Researcher: The target is the type III secretion chaperone SycN from Pseudoalteromonas: MTDWLESSLDGFLAKLGLPMQPWQSSPHLSLQFDGDITCEISVLDSQLMVSFLTPIVLSSQTQVLAYLTKMNPIHFQKGQFFRYHWYQNQAIVQLNLAHEEVTEIALEQAFTALLNESQTIKAL

The starting nanobody, numbered sequentially along its chain, is: QVQLQESGGGLVQAGGSLRLSCAASGIISRFYGLAWYRQTPGKQRERIAIIYFGGSADYVDSVKGRFTISRDDAKNTMYLQMNSLIPEDTAVYYCNLKRFVSLRLQDFWGRGTQVTVSS

Modelled complex:
């Protein structure tokens, strides 16, 4: 992990009011949203992965699974390649950024796009 | 602890305009989202507008093109400009701050201001 990547991540977190993180020793951060929605940020060898995990109540699971099937594992929309997964009654939407593409602006755009898509899924 | 106070509500004739203000007791430059909600009797409180920390705004369809959310960081104040008001806009309007405490997003609410649109 380069100092540039760590600075971009911590600059982004500072805008959210969050402290600097020890990315070198702990390359993962989990943020909790209302409705048990979780945002996970993981620093991988060549990419940053940002995922939103949205729990789906039993009565909505058929509609959500149909939506995820329509999207297939990867779907391009609004300028982003969304990856879609299902795990343990959760719909998962994620974006991957190459390390050199990570900026505070790119992170803000990714968060906004992922949140909007997660809210769409939750409303099905 | 952040305290929010709405102002600018009142009675207005259909087709008119109001500007709601939300003054914060603390800095509002470090947040996930600043939002306006409204509630009519017997219904759940609904979010009608939000500004995210990156500056983008989103609106529900019923207010798009009529309402504009904005903020003034120097004054620690968020605004809702409401134009072309209709009787269906009658509600209590609440300002809302979405902000992380530790690693969990928390909502902070104002007390609400009544908006009444007469025909």
């Amino acid at each position: 992990m380069t100092d540039w990547l760590e600075s971009s991540l911590d600059g982004f977190l500072a805008k959210l009011g969050l402290p600097m993180q020890p990315w070198q020793s702990s390359p993962h951060l989990s943020l909790q949203f209302d409705g048990d929605i979780t945002c996970e940020i993981s620093v991988l060898d060549s990419q940053l992965m940002v995922s939103f995990l949205t729990p789906i109540v039993l009565s909505s699971q058929t509609q959500v699974l149909a939506y995820l099937t329509k999207m297939n594992p990867i779907h391009f929309q609004k300028g982003q390649f969304f990856r879609y997964h299902w795990y343990q009654n959760q719909a998962i939407v994620q974006l991957n950024l190459a390390h050199e593409e990570v900026t505070e602006i790119a992170l803000e755009q990714a968060f906004t796009a992922l949140l909007n898509e997660s809210q769409t899924i939750k409303a099905l | 602890q952040v305290q929010l106070q709405e102002s600018g509500g009142g009675l207005v004739q259909a087709g008119g305009s109001l500007r709601l203000s939300c003054a914060a007791s603390g800095i509002i430059s470090r947040f996930y989202g600043l939002a306006w909600y409204r509630q009519t009797p017997g219904k759940q409180r609904e979010r009608i507008a939000i500004i995210y920390f990156g500056g983008s705004a989103d609106y529900v369809d019923s207010v798009k093109g009529r309402f504009t959310i904005s903020r003034d960081d120097a004054k620690n104040t968020m605004y809702l400009q409401m134009n072309s008001l209709i009787p269906e806009d009658t509600a209590v309007y609440y300002c809302n701050l979405k902000r992380f405490v530790s690693l969990r997003l928390q909502d902070f609410w104002g007390r609400g201001t009544q908006v009444t649109v007469s025909s």

Modeller: All structures and outcomes here are computed predictions rather than measurements, and real binding may differ.

Researcher: Is the binder improved by R30G, in CDR1?

Modeller: It appears so in the prediction, and this becomes the working design. Arginine rests against target G17, while glycine only brushes the target from A14 to G17, where a helix ends. No firm contact is gained, so the benefit may come from less bulk or a freer backbone.

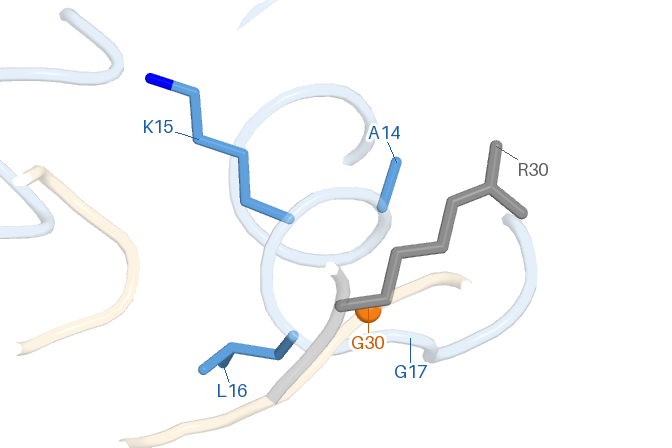
R30G beside target A14 to G17, with the old side chain gray, the new residue orange and target residues blue. These views use one predicted model apiece and draw its polar contacts as dashes; the text goes by what most predictions agree on, which may be fewer bonds.

Researcher: Does G54F in CDR2, with L103N in CDR3, help or hurt?

Modeller: It is predicted to help, and both swaps are kept. Glycine hardly reaches target E108, whereas phenylalanine lies against E108, T112 and L115 along a helix, though binder F53 loses E108. Binder N103 gives up target L29 but retains L31 and the backbone hydrogen bond to Q32. Covering the helix plausibly helps, but neither swap is tested alone.

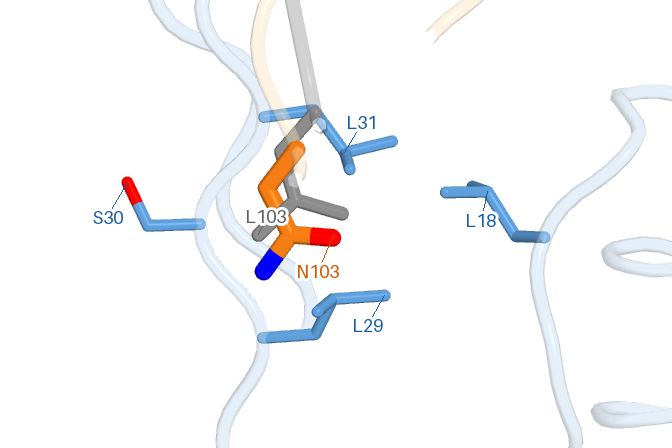
L103N near target L18, L29, S30 and L31.

Researcher: If the binder carried Y32F in CDR1, would its binding get stronger?

Modeller: No, predicted binding stays about the same, so tyrosine remains. Either ring sits against target L16, F33, F111 and L115, suggesting that the hydroxyl adds little on this hydrophobic patch.

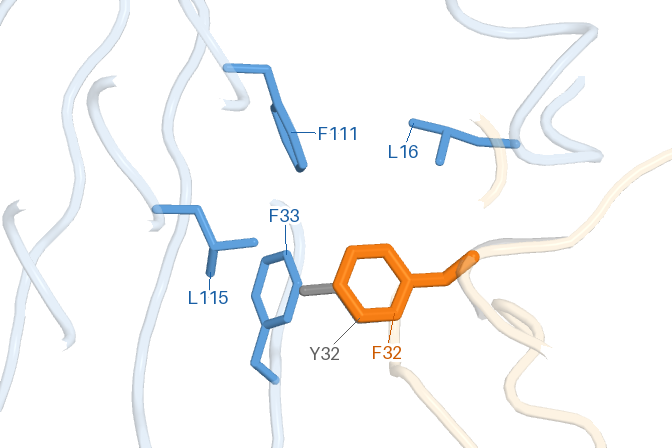
Y32F among target L16, F33, F111 and L115.

Researcher: Is the working design improved by F31R, F54W and N103V together?

Modeller: It appears not; predicted binding worsens greatly, and the candidate is dropped. The old residues supply, respectively, a backbone bond to target K15, contact with the E108 helix and a backbone bond to Q32. The candidate cannot be placed reliably, so there are no new contacts to show which swap is responsible.

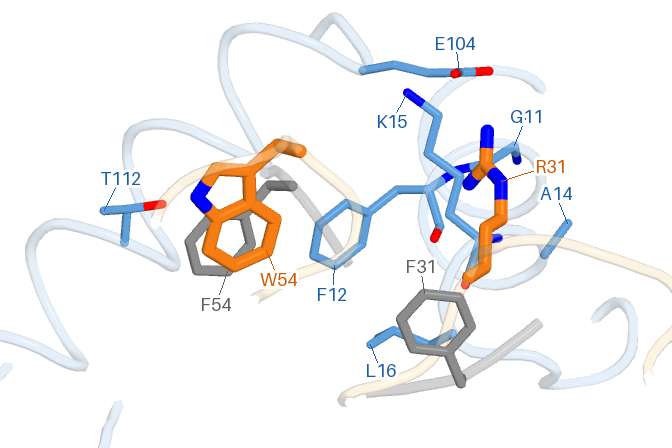
F54W and F31R laid onto the earlier design's pose, near target F12, K15, L16 and T112.

Researcher: Do S29D and G30H in CDR1, with N103D, help or hurt?

Modeller: They hurt predicted binding and are not kept. Binder D29 loses a faint touch on target A14, while histidine settles against target L16 and G17. Binder D103 keeps its backbone bond but leaves target L31, and binder F53 loses target F111. A carboxylate may be poorly suited to lying beside leucine, though the other swaps could also matter.

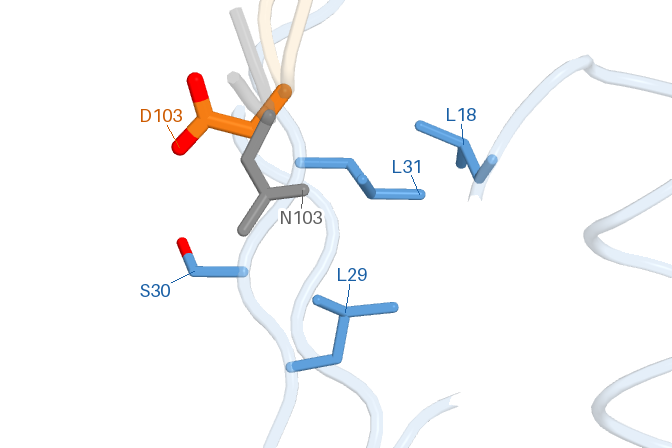
N103D near target L18, L29, S30 and L31.

Researcher: With F53V and D58Q in CDR2 and S102N in CDR3, would binding get stronger?

Modeller: Yes, it is expected to, and all three join the working design. Valine touches target K15 instead of F12, L16 and F111. That seems to make room for binder F54, which gains target F12, K15 and L16 while leaving T112. Glutamine hydrogen-bonds to target Q119, where aspartate had no lasting partner. Binder position 102 stays unengaged, and binder Y32 and F100 both lose target L16. The gain belongs to the combination.

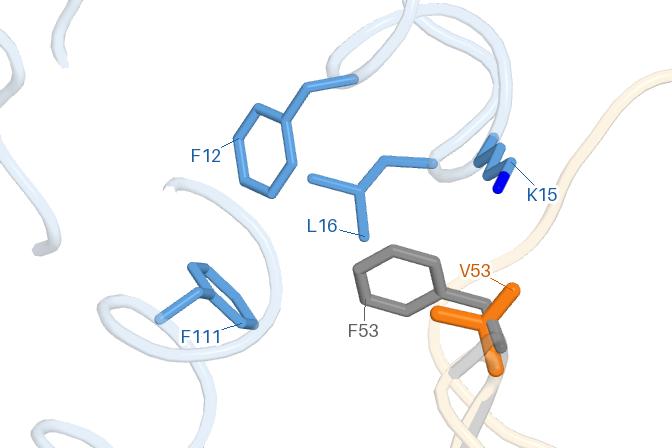
F53V beside target F12, K15, L16 and F111.

Researcher: Is the binder improved by F31L, F54M and the CDR3 swap F100K?

Modeller: It appears not; modelled binding is far worse, so the working design stands. No dependable arrangement emerges for this candidate. Beforehand, binder F31 bonds to the backbone of target K15, binder F54 spans two helices, and binder F100 meets target L18, L31 and F33. Lysine's charge could be costly on that oily patch, but three rings disappear at once.

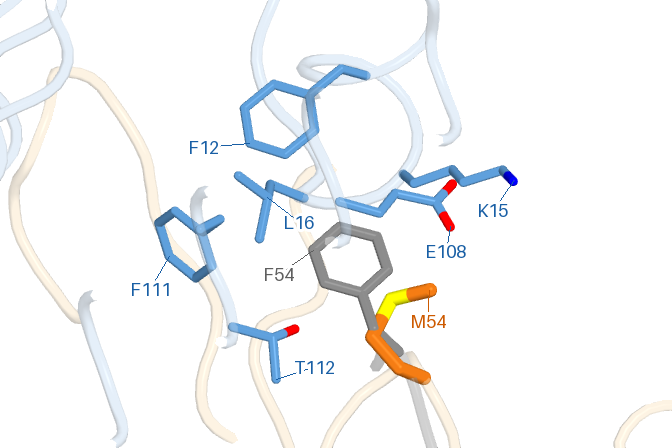
F54M laid onto the earlier design's pose, near target F12, K15, L16, E108 and F111.

Researcher: Does Y32F help or hurt in the current working design?

Modeller: Neither, by the prediction, and tyrosine stays. Both rings contact target F33, F111 and L115, so the hydroxyl again looks dispensable.

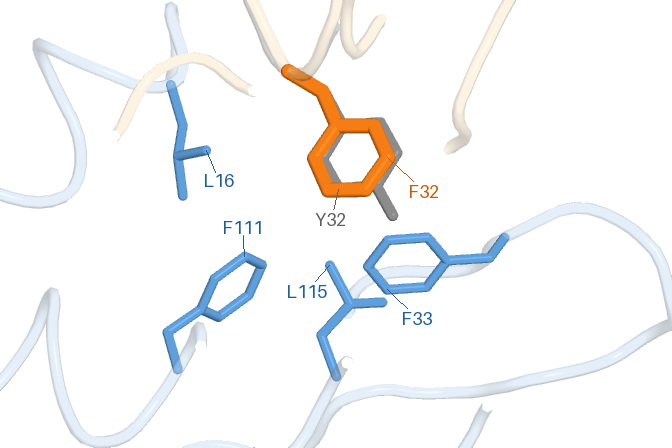
Y32F beside target L16, F33, F111 and L115.

Researcher: If the binder carried G30Q and F54V, would it bind more strongly?

Modeller: No, predicted binding weakens sharply, and both swaps are discarded. Valine keeps target E108 and F111 and adds a backbone hydrogen bond to T112, but loses F12, K15 and L16. It seems too short to bridge the helices. Glutamine only grazes target G17, binder F31 loses its backbone bond, and binder Y32 leaves target L115. Either swap could contribute.

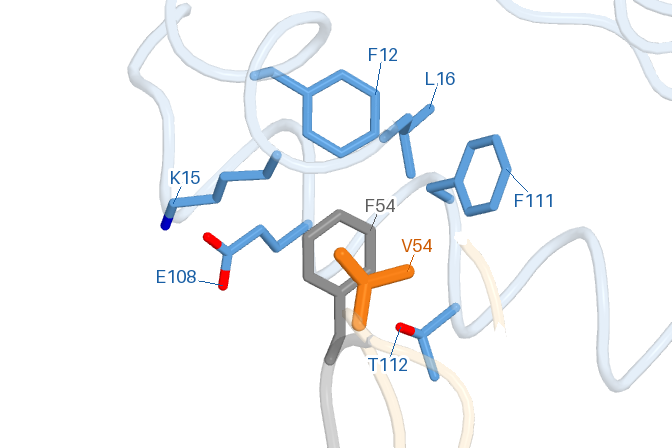
F54V among target F12, K15, L16, E108, F111 and T112.

Researcher: Is the working design improved by G30S, F54L and, in CDR3, L105F?

Modeller: It appears not; computed binding is much worse, and nothing is kept. Binder L105 normally pairs its backbone with target Q32 and leans on F33. A ring might crowd that strand, and leucine might fill the space between the helices less well, but the candidate's placement is too uncertain to tell.

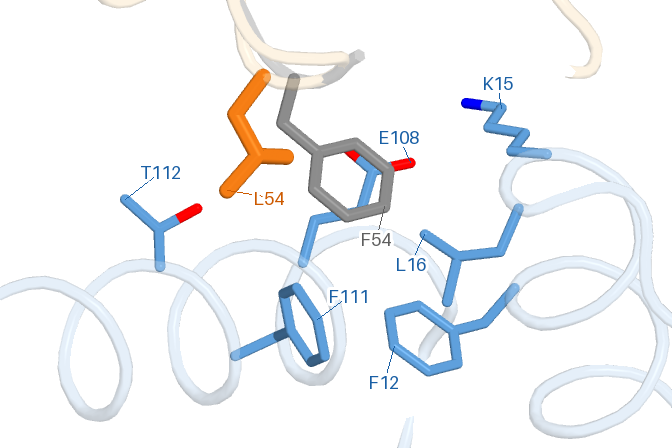
F54L laid onto the earlier design's pose, near target F12, K15, L16, E108 and F111.

Researcher: Does G30W, with L105K and D107Y in CDR3, help or hurt?

Modeller: It hurts badly in the prediction, so the working design is unchanged. Tyrosine replaces a like-charge pairing with target D34 by a hydrogen bond, and binder Y32, R47 and K98 also engage that aspartate. Lysine preserves leucine's contacts, and tryptophan skims target L16 and G17. However, binder F31 loses its backbone bond, and binder Y32 leaves target F111 and L115. The polar gains apparently cannot repay those losses.

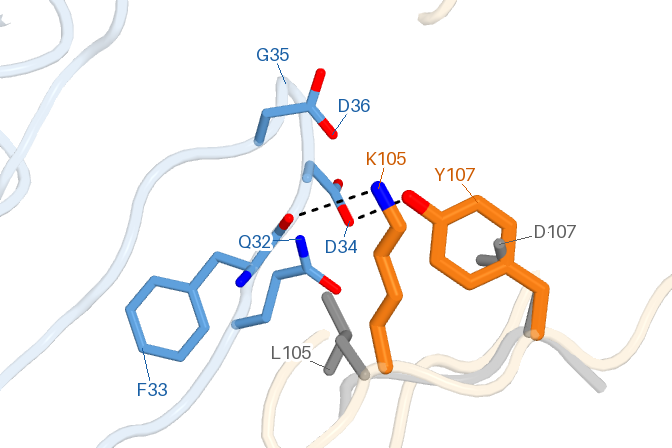
L105K and D107Y beside target Q32 to D36.

Researcher: Would Y32D, with Y52H in CDR2, strengthen binding?

Modeller: No, it is expected to weaken greatly, and both tyrosines stay. Aspartate loses target F33, F111 and L115, while histidine loses L115 and a hydrogen bond to Q119. Neither finds a stable replacement, and binder Q58 loses its bond too. This largely nonpolar surface probably needs hydrophobic cover.

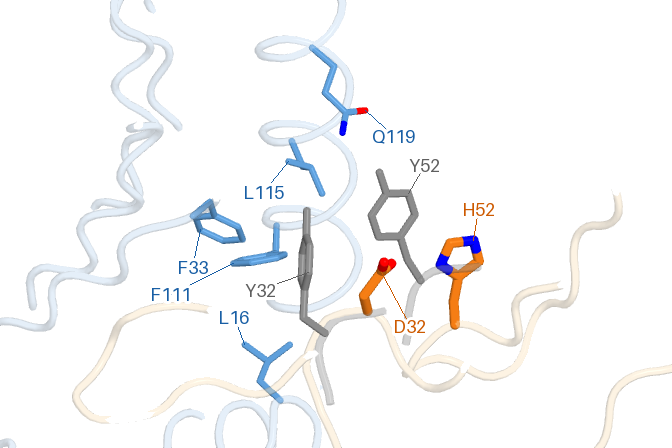
Y32D and Y52H near target F33, F111, L115 and Q119.

Researcher: Is the binder improved by F100Y, N103T and D107K?

Modeller: It appears not; predicted binding worsens, and the candidate is set aside. The new tyrosine bonds to the backbone of target Q32 and reaches L16, but leaves F33. Threonine keeps target L31 without the backbone bond to Q32, and lysine finds no steady partner. Binder Y32 and R47 again engage target D34, while binder Y32 and F54 lose target F111. Trading helix contact for D34 looks unfavorable.

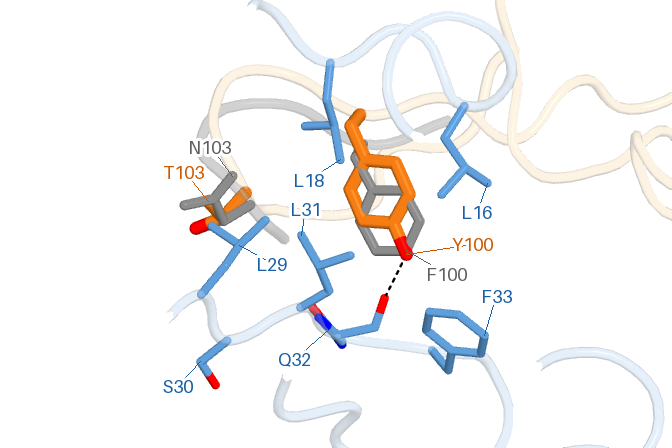
F100Y and N103T near target L16, L18, L31, Q32 and F33.

Researcher: Do G30Q and the CDR3 swaps F100W and R104S help or hurt?

Modeller: They hurt modelled binding severely and are dropped. Tryptophan retains phenylalanine's partners, adding target Q32 and a hydrogen bond to the L16 backbone. Binder positions 30 and 104 make only glancing contact before and after. Elsewhere, binder F31 loses its bond to target K15, and binder Y52 and Q58 lose theirs to target Q119, so the combination may displace CDR1 and CDR2.

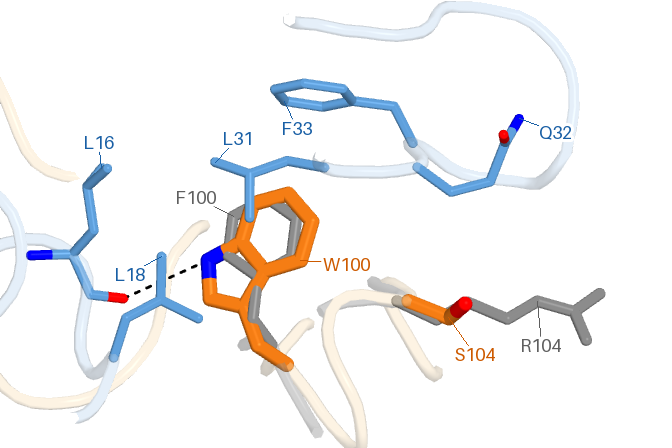
F100W and R104S beside target L16, L18, L31, Q32 and F33.

Researcher: If the binder carried Y32E, F54L and F100Y, would binding get stronger?

Modeller: No, the prediction is far weaker binding, and none is retained. All three original rings meet hydrophobic target residues. Glutamate near target F33 and F111 is a plausible liability, but without a trustworthy pose the contacts cannot explain the result.

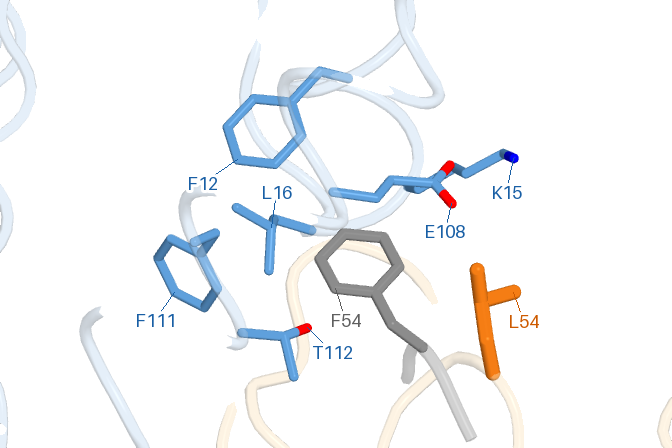
F54L laid onto the earlier design's pose, beside target F12, K15, L16, E108 and F111.

Researcher: Is the working design improved by Y32M, Q58V and F100H?

Modeller: It appears not; computed binding worsens, so it stays as it is. Methionine exchanges target F111 and L115 for L16 and D34, and valine cannot keep glutamine's bond to Q119. Histidine bonds to the backbone of target L16 and Q32 but leaves F33. Binder Y52 and R47 engage target D34, while binder L105 loses its backbone pairing. Once more, new polar contacts seem a poor exchange.

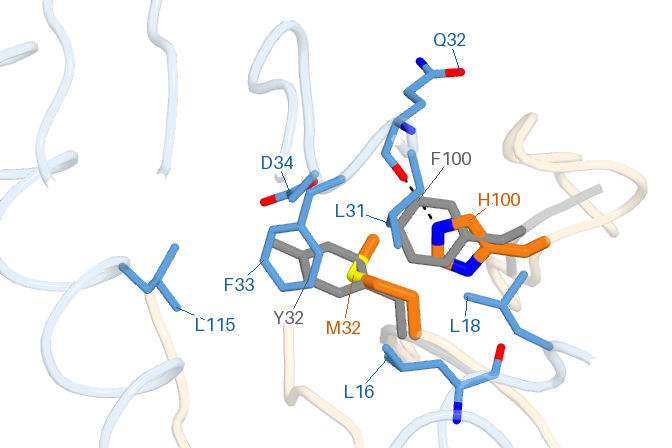
F100H and Y32M near target L16, L31, Q32, F33, D34 and L115.

Researcher: Does Y32L, with R99M and N103Y in CDR3, help or hurt?

Modeller: It helps in the prediction, and all three swaps are carried forward. Tyrosine keeps asparagine's contacts, spreads over target L18, P19 and L29, and hydrogen-bonds to Q21. Leucine holds target F111 and gains L16, giving up F33 and L115. Binder position 99 makes no lasting contact either way. Binder F100 regains target L16, and binder Q58 switches from target Q119 to N116. Tyrosine's broader coverage is a likely contributor, though it is not isolated.

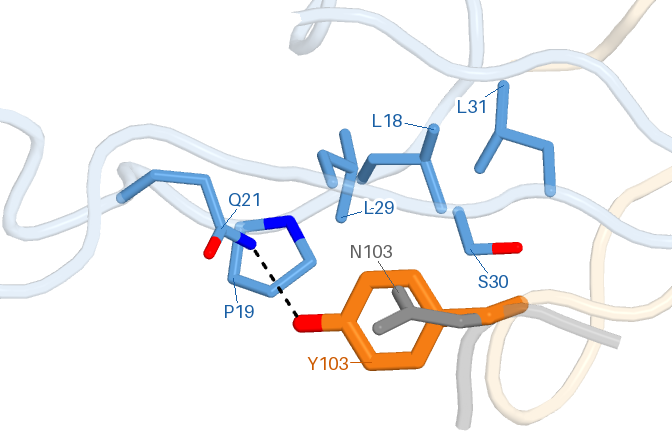
N103Y among target L18, P19, Q21, L29 and L31.

Researcher: Would S56N, in CDR2, make binding stronger?

Modeller: No, predicted binding stays about the same, and serine remains. Both residues merely graze target T112. Binder Y103 loses its bond to target Q21, which suggests that bond matters little.

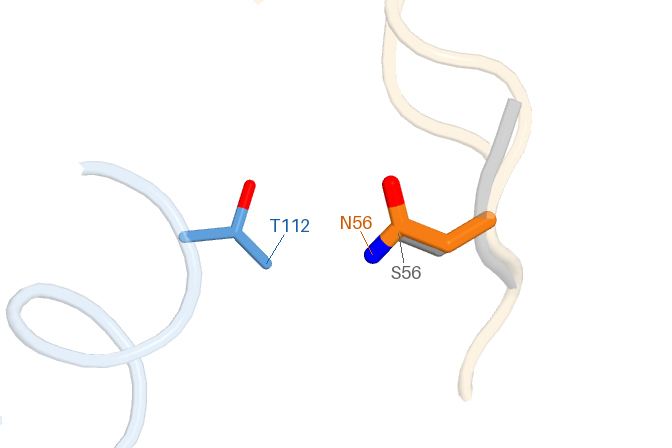
S56N beside target T112.

Researcher: Which design comes out best overall?

Modeller: The one carrying R30G, Y32L, F53V, G54F, D58Q, R99M, S102N and L103Y. It is predicted to bind far better than the start, with a confidently modelled interface: QVQLQESGGGLVQAGGSLRLSCAASGIISGFLGLAWYRQTPGKQRERIAIIYVFGSAQYVDSVKGRFTISRDDAKNTMYLQMNSLIPEDTAVYYCNLKMFVNYRLQDFWGRGTQVTVSS

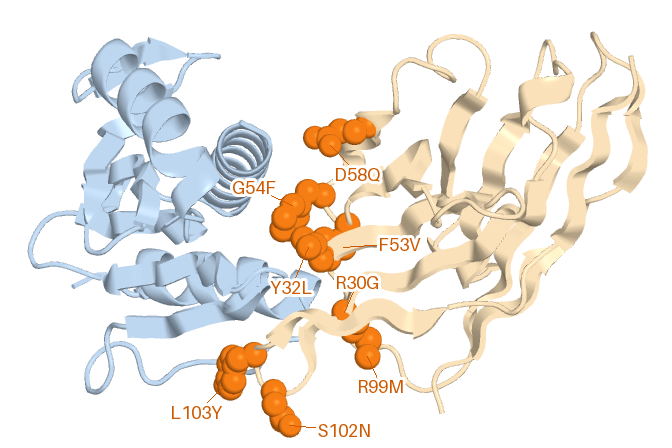
The final complex, with the target pale blue, the binder pale orange and side chains that differ from the start as orange spheres.

Researcher: What does this target want from a binder?

Modeller: The predictions favor hydrophobic coverage supported by backbone hydrogen bonds. Binder F54 bridges the target helices bearing F12 and F111. Binder F100 covers target L16, L18, L31 and F33, and binder Y103 extends that cover to target P19 and L29. Binder Y52 rests on target L115, while position 32 accepts tyrosine, phenylalanine or, in combination, leucine. The backbone bonds run from binder F31 to target K15, and from binder Y103 and L105 to target Q32. Around these, the predictions favor glycine at binder position 30 and, with less direct support, a small side chain at 53 and a neutral hydrogen-bonding one at 58.

They disfavor candidates that put charge at binder position 32 or 100, replace F54, or gain target D34 at the expense of helix contacts. Those cautions come from combined swaps, so each is a tendency rather than a rule for one residue.